# Nanobody substitutions against a Sphingomonadaceae cupin domain

A glutamate flanked by two prolines marks one edge of the site studied here, on an (S)-ureidoglycine aminohydrolase cupin domain-containing protein from Sphingomonadaceae. The binder was a 125-residue nanobody. All structures and binding outcomes were predicted from computer models, and none was measured.

Target sequence: MAAIKFMARQAFDALGEGKPVPEPLGVPVSHVRSMSQPSSSAAGTRCGVWECTPGRWRRQITQAEFCHFLEGDCTFEPEDGEPVVINGGDVIYFPENSLGVWDVRETCRKIFILFDESATA

Starting nanobody: EVQLVESGGGLVQPGGSLRLSCAASGVTFSDSVMGWFRQAPGKGREFVATHYSSSRSDRTNYADSVKGRFTISRDNAGNSVYLQMNSLRAEDTAVYYCLFVEYLDDNIYDYLTYWGQGTQVTVSS

Here is the predicted structure of the unmutated complex.
């Protein structure tokens, strides 16, 4: 098995054109640029980099996520529970089915890994 | 492959109405987003309306500039989306593009956005 290397800061420079988020909730409309790779040895696992411009929009990720925000200012408003304010430098763990709304105030850039929690139970 | 075909555009006087249609083919998803963006001459594409549909729920969202005048609806059986545009104004003049979003591996970071060819709406007296 080979390690997968992302050169995180250079990876953002190589990202393509941004695209609008699937479910914007207002203006401005967030645009996302991302790159991810599946693990060849851990099915269902993906890791990568992600950039999102300001806007409010609906999150529809059902997998668990561990992420480190390199830059940004945003709030995640879960369907259940208290809003989470996120700034550059913060590390966030999203359990499976952490659905809700992103409120992005300053462009966010993060590194992430998505995985299935059932493999850890 | 996913293909989107818009229809229903045309020339209309201010205060008039049009109904846009978009038929999607090559799709099998019941949990997806369809919607409309528009592009006026010399501008980028702007959000108009989206419709999310799943087996459990539906959601709609509208740009502030069209709320109360436009209504999005969706025929889940045919994978068609519609935009009823009422009380049209000159500023609604644009090419209207149908949108379909396919999620990859339950991961919104990896999704594909498909666009139709566009249908022209012109609001002029």
């Amino acid at each position: 098995m080979a390690a997968i290397k992302f050169m995180a800061r250079q990876a953002f420079d190589a990202l393509g054109e941004g695209k609008p988020v699937p479910e914007p909730l207002g203006v401005p409309v967030s645009h996302v640029r991302s790159m991810s790779q599946p693990s060849s040895s851990a099915a269902g696992t993906r890791c990568g980099v992600w950039e999102c411009t300001p806007g409010r929009w609906r999150r529809q990720i059902t997998q668990a996520e561990f992420c480190h925000f390199l830059e940004g200012d945003c709030t995640f408003e879960p369907e259940d529970g208290e809003p989470v304010v996120i700034n550059g430098g913060d590390v966030i763990y999203f359990p499976e089915n952490s659905l809700g709304v992103w409120d992005v105030r300053e462009t966010c850039r993060k590194i992430f890994i998505l995985f299935d929690e059932s493999a850890t139970a | 492959e996913v293909q989107l075909v818009e229809s229903g555009g045309g020339l209309v006087q201010p205060g008039g109405s049009l109904r846009l249609s978009c038929a999607a083919s090559g799709v099998t998803f019941s949990d997806s987003v369809m919607g409309w963006f528009r592009q006026a001459p010399g501008k980028g594409r702007e959000f108009v309306a989206t419709h999310y549909s799943s087996s459990r729920s539906d959601r709609t969202n509208y740009a502030d500039s069209v709320k109360g005048r436009f209504t999005i609806s969706r025929d889940n059986a045919g994978n068609s989306v519609y935009l009823q545009m009422n009380s049209l104004r000159a500023e609604d003049t644009a090419v209207y593009y149908c949108l379909f979003v396919e999620y990859l591996d339950d991961n919104i970071y990896d999704y594909l956005t498909y666009w139709g060819q566009g249908t022209q709406v012109t609001v002029s007296s």

Numbering is sequential along each chain, without an antibody scheme. In the starting model, the nanobody's CDR1, CDR2 and framework met the target loop around that glutamate, Glu23, while CDR3 reached from this loop to the neighbouring strands. Each candidate was built on, and compared with, the best design so far, termed the baseline.

## 1. Thr50Ala/Arg59Lys

Against the baseline, Thr50Ala/Arg59Lys was predicted to be a far weaker binder. In CDR2, Thr50 had only grazed the target's Pro22–Pro24, whereas Arg59 had formed a salt bridge with Glu23. The candidate could not be placed confidently, and neither substitution could be singled out.

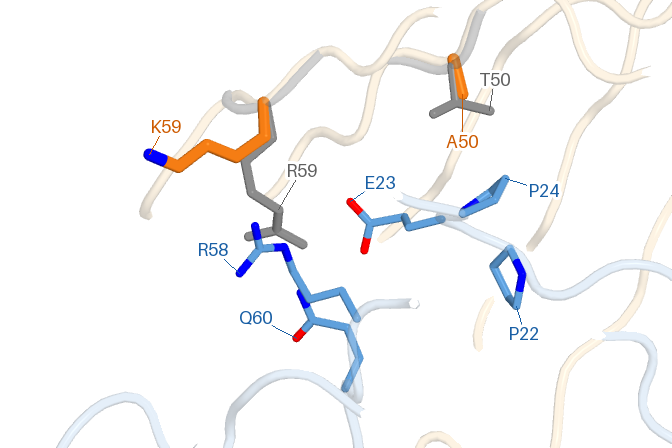
Thr50Ala/Arg59Lys laid onto the baseline pose near target Glu23 and Arg58, with old side chains gray, new ones orange and target residues blue. Only one of the repeated predictions is pictured each time, with dashes for its possible hydrogen bonds; the text goes by what most predictions agree on, which may be fewer bonds.

## 2. Tyr111Asp/Leu112Phe

The nanobody carrying Tyr111Asp/Leu112Phe underperformed the baseline in predicted binding. In CDR3, Tyr111 had packed against target Lys19 and Pro22 and hydrogen-bonded to Lys19 and the Pro20 backbone, while Leu112 was peripheral. No reliable pose emerged, though losing a ring beside a proline was a plausible cost.

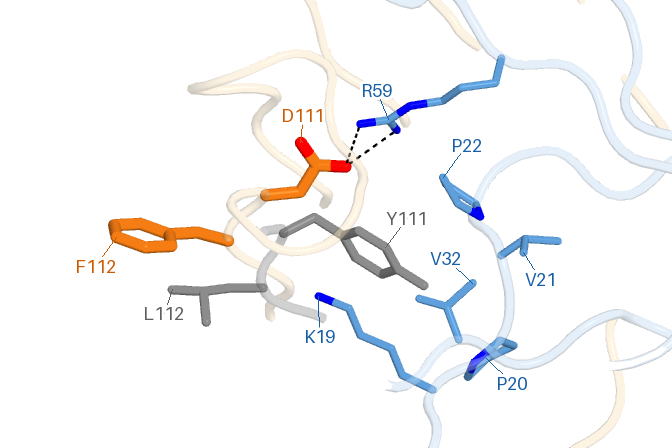
Tyr111Asp/Leu112Phe beside target Lys19–Pro22.

## 3. Thr50Val/Arg59Gln/Tyr109Val

With Thr50Val/Arg59Gln/Tyr109Val, the modelled hold on the target became much looser. Besides changing both CDR2 positions again, this removed a CDR3 tyrosine that had lain against target Trp50, Phe112 and Leu114 and hydrogen-bonded to Glu65 and Lys110. Without a dependable pose, the loss could not be apportioned.

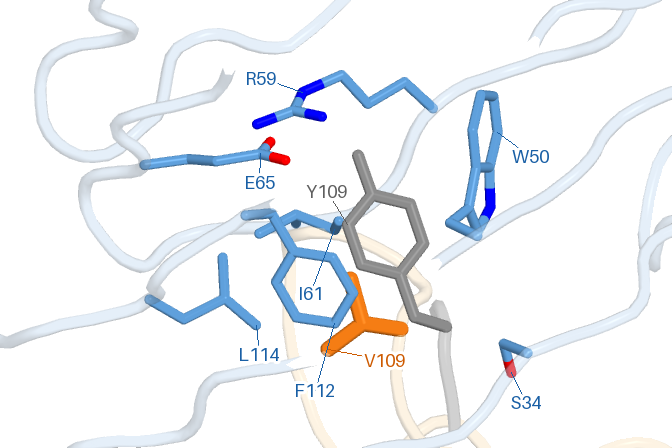
Tyr109Val laid onto the baseline pose near target Trp50, Glu65 and Phe112.

## 4. Asp106Ser/Thr113Val

For Asp106Ser/Thr113Val, predicted binding improved. CDR3 position 106 remained marginal, near target Thr62, but Val113 packed against target Lys19 and Pro20, where threonine had only brushed the lysine. Replacing a hydroxyl with a methyl may have suited that nonpolar surface, although neither substitution was tested alone. The pair entered the baseline.

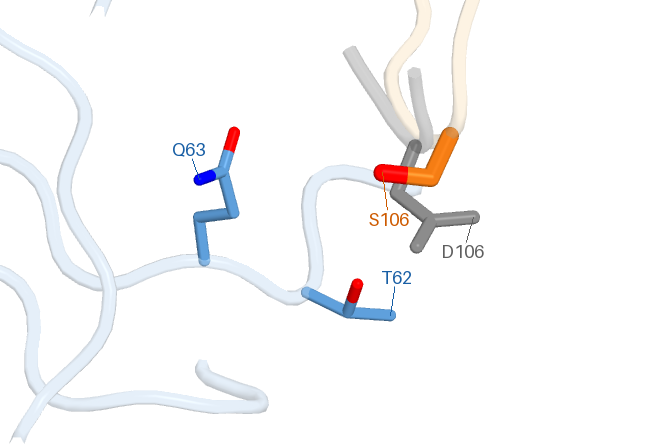
Asp106Ser beside target Thr62 and Gln63.

## 5. Tyr52Phe

Tyr52Phe probably bound about as well as the baseline, according to the model. Either ring at this CDR2 position rested on target Glu23, suggesting that the hydroxyl contributed little. The baseline kept tyrosine.

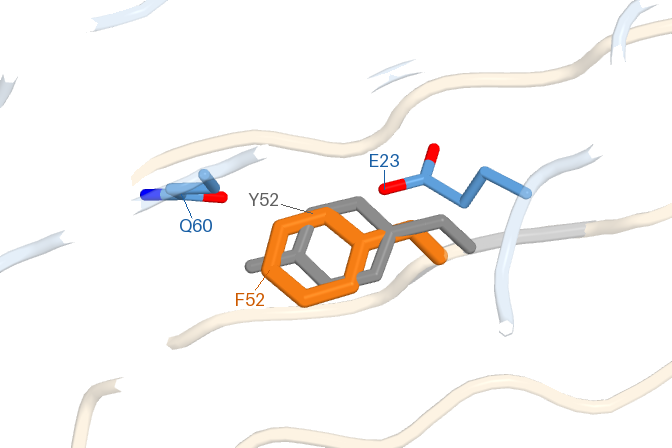
Tyr52Phe beside target Glu23 and Gln60.

## 6. Ile108Tyr

The Ile108Tyr candidate outperformed the baseline in computed binding. In CDR3, isoleucine had contacted target Trp57 and Ile61; tyrosine instead lay against Gln60 and Thr62, with a backbone hydrogen bond to the target's Arg59. A ring with a polar tip may have suited these polar neighbours better. The substitution was kept, although binder Phe37 lost contact with target Pro20, and binder Tyr109 lost its backbone bond to Ser34 and its packing against Lys110.

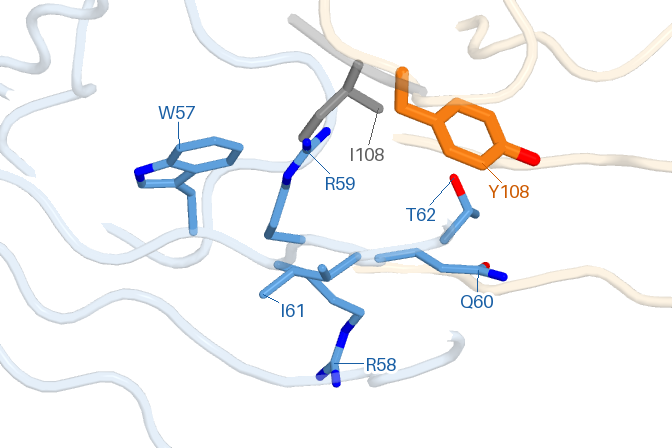
Ile108Tyr beside target Trp57–Thr62.

## 7. Arg59Asn/Tyr111His

Arg59Asn/Tyr111His greatly loosened the predicted hold. Histidine preserved the tyrosine's contacts with the target loop, but the short, neutral asparagine scarcely reached target Glu23. The missing salt bridge was therefore the likelier cause, and new polar contacts elsewhere, including one from binder Asp110 to target Lys19, evidently did not compensate.

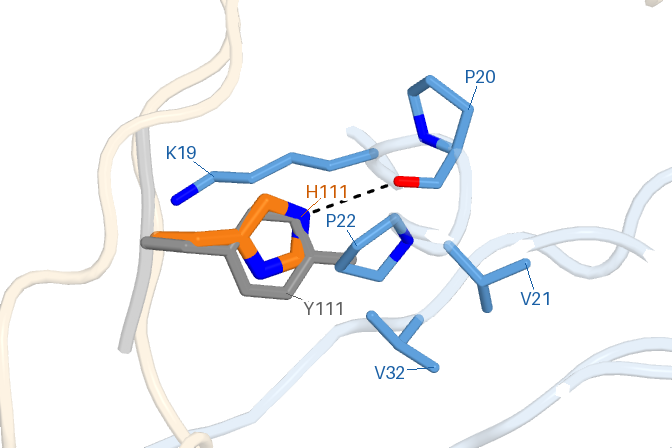
Tyr111His beside target Lys19–Pro22.

## 8. Arg59Lys

With Arg59Lys alone, predicted binding deteriorated sharply, and no confident pose was found. Positive charge at this binder position was thus insufficient. Arginine's longer reach and flat, multiply hydrogen-bonding guanidinium may have been needed to engage target Glu23 beside the like-charged Arg58.

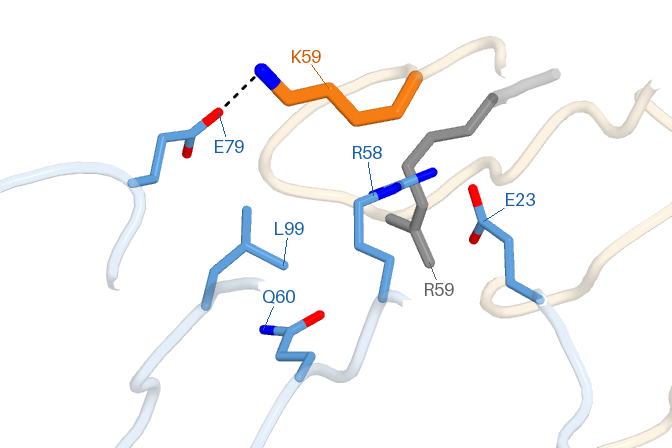
Binder Arg59Lys near target Glu23, Arg58 and Gln60.

## 9. Val33Ala

Val33Ala was expected to be a weaker binder than the baseline. The CDR1 valine had packed against target Pro22, which alanine hardly reached, and binder Tyr108 also lost contact with target Thr62. Framework Trp115 gained a contact with target Pro20, but the smaller side chain probably left Pro22 poorly covered.

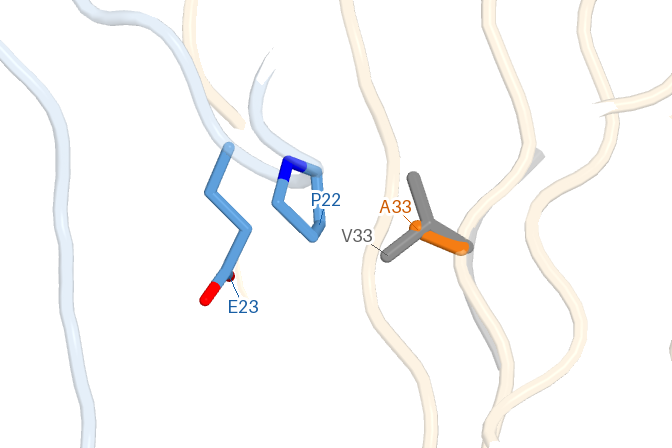
Val33Ala beside target Pro22 and Glu23.

## 10. Tyr109Asp

The nanobody bearing Tyr109Asp fell short of the baseline in modelled binding. Aspartate formed a salt bridge with the target's Arg59 but gave up the packing against Trp50, Phe112 and Leu114 and the hydrogen bonds to Glu65 and Lys110. A small charged group seemed ill suited to this largely hydrophobic patch.

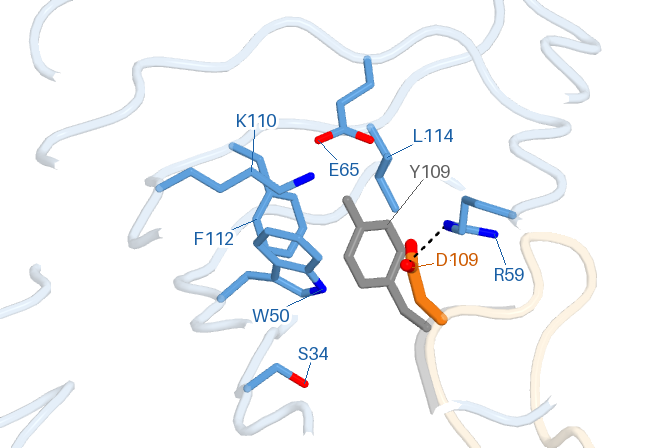
Tyr109Asp among target Trp50, Arg59, Phe112 and Leu114.

## 11. Tyr109Leu

Tyr109Leu left the predicted hold neither appreciably tighter nor looser. Leucine retained only the packing against target Phe112, while binder Phe37 regained target Pro20 and binder Asn107 exchanged its hydrogen bond to Gln63 for bonds to Thr62. Since Asn107 had shifted similarly in the aspartate candidate, hydrophobic character at 109 appeared to matter more than the tyrosine's hydrogen bonds. The baseline was unchanged.

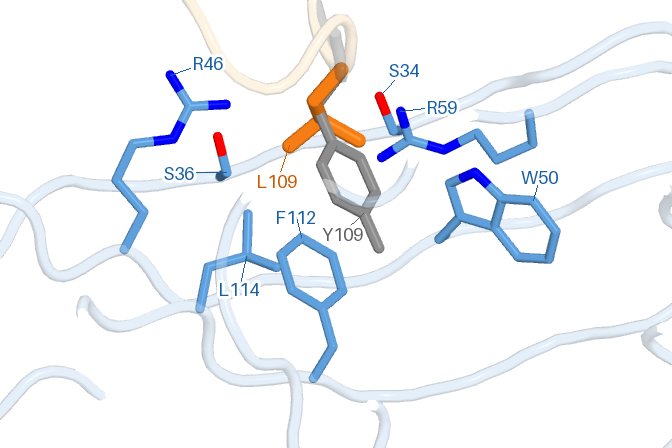
Tyr109Leu near target Trp50, Phe112 and Leu114.

## 12. Arg59Lys/Asn107Leu/Tyr111Phe

For Arg59Lys/Asn107Leu/Tyr111Phe, computed binding fell steeply. The CDR3 substitutions removed polar groups from residues that had bonded to target Gln63 and the Pro20 backbone, respectively. The pose was uncertain, and because Arg59Lys alone had been comparably damaging, little could be learned about the other two.

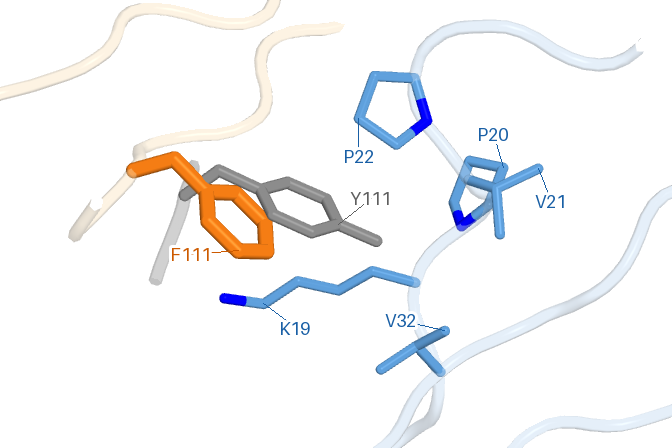
Tyr111Phe laid onto the baseline pose beside target Lys19–Pro22.

## 13. Arg59Trp/Tyr108Ser

Arg59Trp/Tyr108Ser was predicted to bind far more weakly than the baseline. Tryptophan packed against and hydrogen-bonded to target Glu23 but could not supply a salt bridge. Serine bonded to the target's Arg59 and Gln60 backbone, yet lost the ring's packing against Gln60 and Thr62. Either loss could have outweighed the new hydrogen bonds.

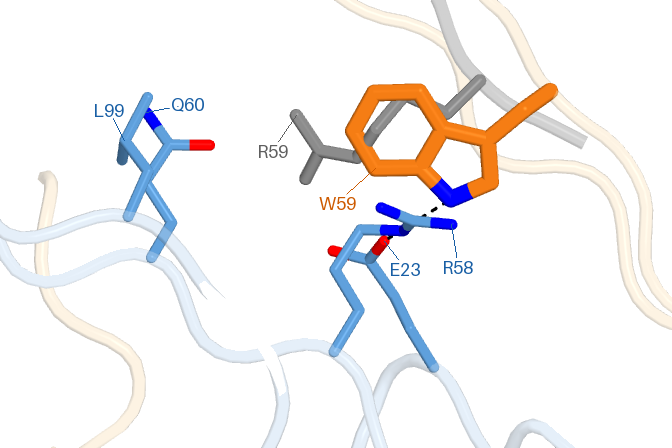
Binder Arg59Trp beside target Glu23, Arg58 and Leu99.

## 14. Asn107Tyr/Tyr111Ile

The Asn107Tyr/Tyr111Ile candidate trailed the baseline widely in predicted binding. It put a bulky ring where asparagine had fitted against target Gln63 and Leu114, and removed the ring beside target Pro22. No trustworthy pose was available to distinguish crowding from lost packing.

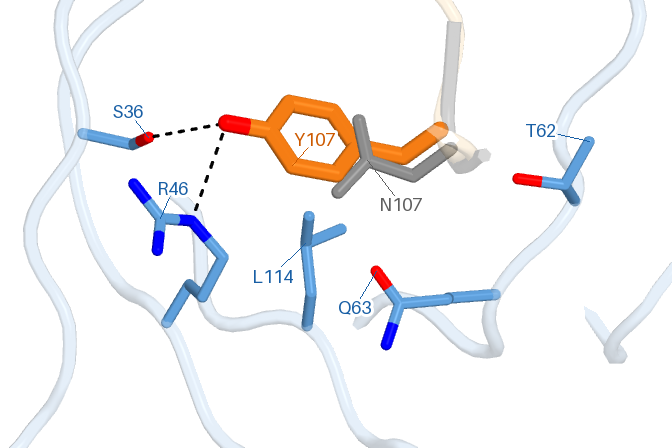
Asn107Tyr near target Thr62, Gln63 and Leu114.

## 15. Tyr52Phe/Val101Ile/Tyr103Phe

Tyr52Phe/Val101Ile/Tyr103Phe tightened the modelled hold. All three positions kept their target partners: Glu23 for Phe52, and Pro22 for CDR3 residues Ile101 and Phe103. Elsewhere, binder Arg59 gained a hydrogen bond to target Gln60, and framework Asn61 bonded to target Glu23 and Arg58. More hydrophobic cover around the proline may have helped, since Tyr52Phe alone had been neutral, but individual contributions remained unresolved. All three were carried forward.

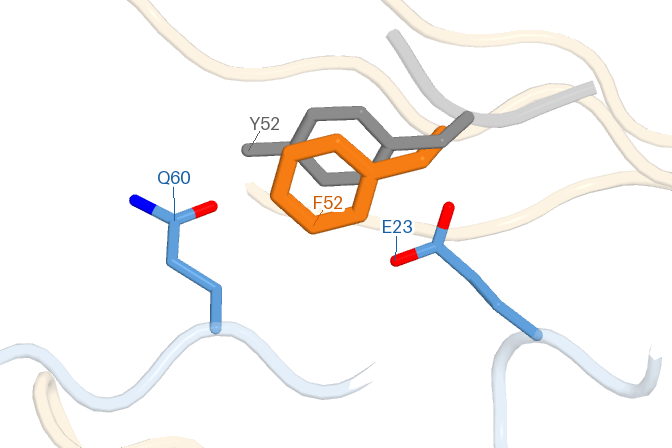
Tyr52Phe beside target Glu23 and Gln60.

## 16. Phe52Tyr/Ile101Met

With Phe52Tyr/Ile101Met, predicted binding declined. The restored tyrosine still lay on target Glu23, and methionine spread across Pro20, Val21 and Pro22, while binder Arg59 and Tyr108 lost packing against target Leu99 and Thr62, respectively. Given the earlier tolerance at 52, the flexible methionine was the likelier cause, although its wider contacts did not themselves explain the decline.

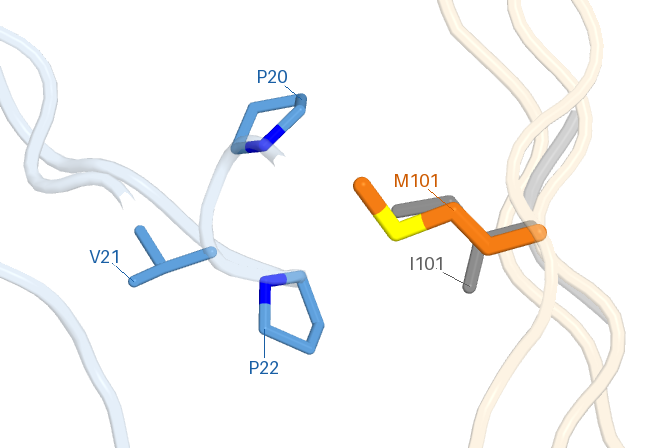
Ile101Met beside target Pro20, Val21 and Pro22.

## 17. Val33Ile/Tyr108Lys

Val33Ile/Tyr108Lys was, by prediction, a much weaker binder than the baseline and could not be positioned with confidence. Isoleucine may have crowded target Pro22, or lysine, replacing the ring against Gln60 and Thr62, may have been repelled by the target's Arg59.

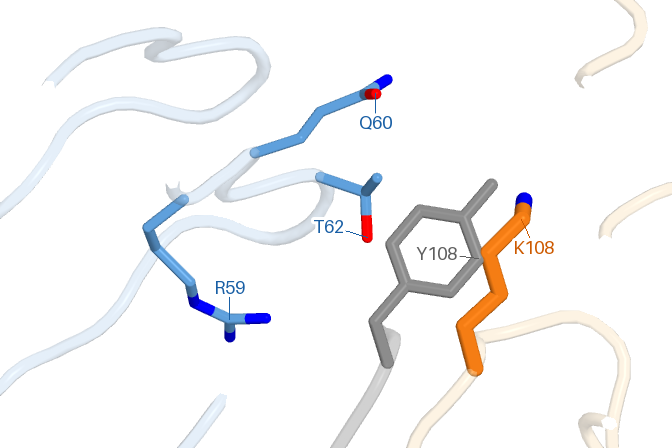
Tyr108Lys laid onto the baseline pose near target Arg59, Gln60 and Thr62.

## The resulting design and the target's preferences

Candidate 15 was the best overall, carrying Tyr52Phe/Val101Ile/Tyr103Phe/Asp106Ser/Ile108Tyr/Thr113Val. Its interface was modelled confidently, and its predicted binding was far better than that of the starting nanobody.

Final sequence: EVQLVESGGGLVQPGGSLRLSCAASGVTFSDSVMGWFRQAPGKGREFVATHFSSSRSDRTNYADSVKGRFTISRDNAGNSVYLQMNSLRAEDTAVYYCLFIEFLDSNYYDYLVYWGQGTQVTVSS

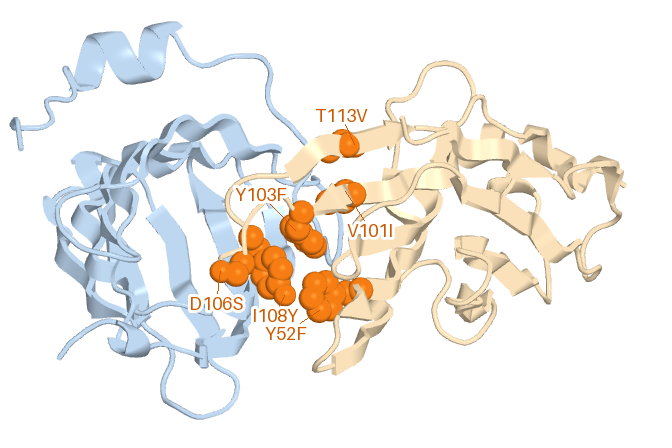
The final complex, with the target pale blue, the nanobody pale orange and side chains differing from the start as orange spheres.

The predictions favored arginine at binder position 59, paired with target Glu23. Every candidate replacing it fared far worse, although only lysine was tested alone. Along target Lys19–Pro22, they favored compact hydrophobic or aromatic cover from binder Val33, Ile101, Phe103, Tyr111 and Val113, with either tyrosine or phenylalanine at 52 against Glu23.

Across the rest of the site, they favored tyrosine at binder position 108 against target Gln60 and Thr62, and tyrosine or leucine at 109 against target Phe112. Binder Asn107 and Asp110 supplied polar links to target Gln63 and Arg46, though neither was probed alone. The clearest things to avoid were lysine at 59, alanine at 33 and aspartate at 109. Methionine at 101 and loss of the ring at 108 or 111 were also disfavored, but only in combination with other substitutions.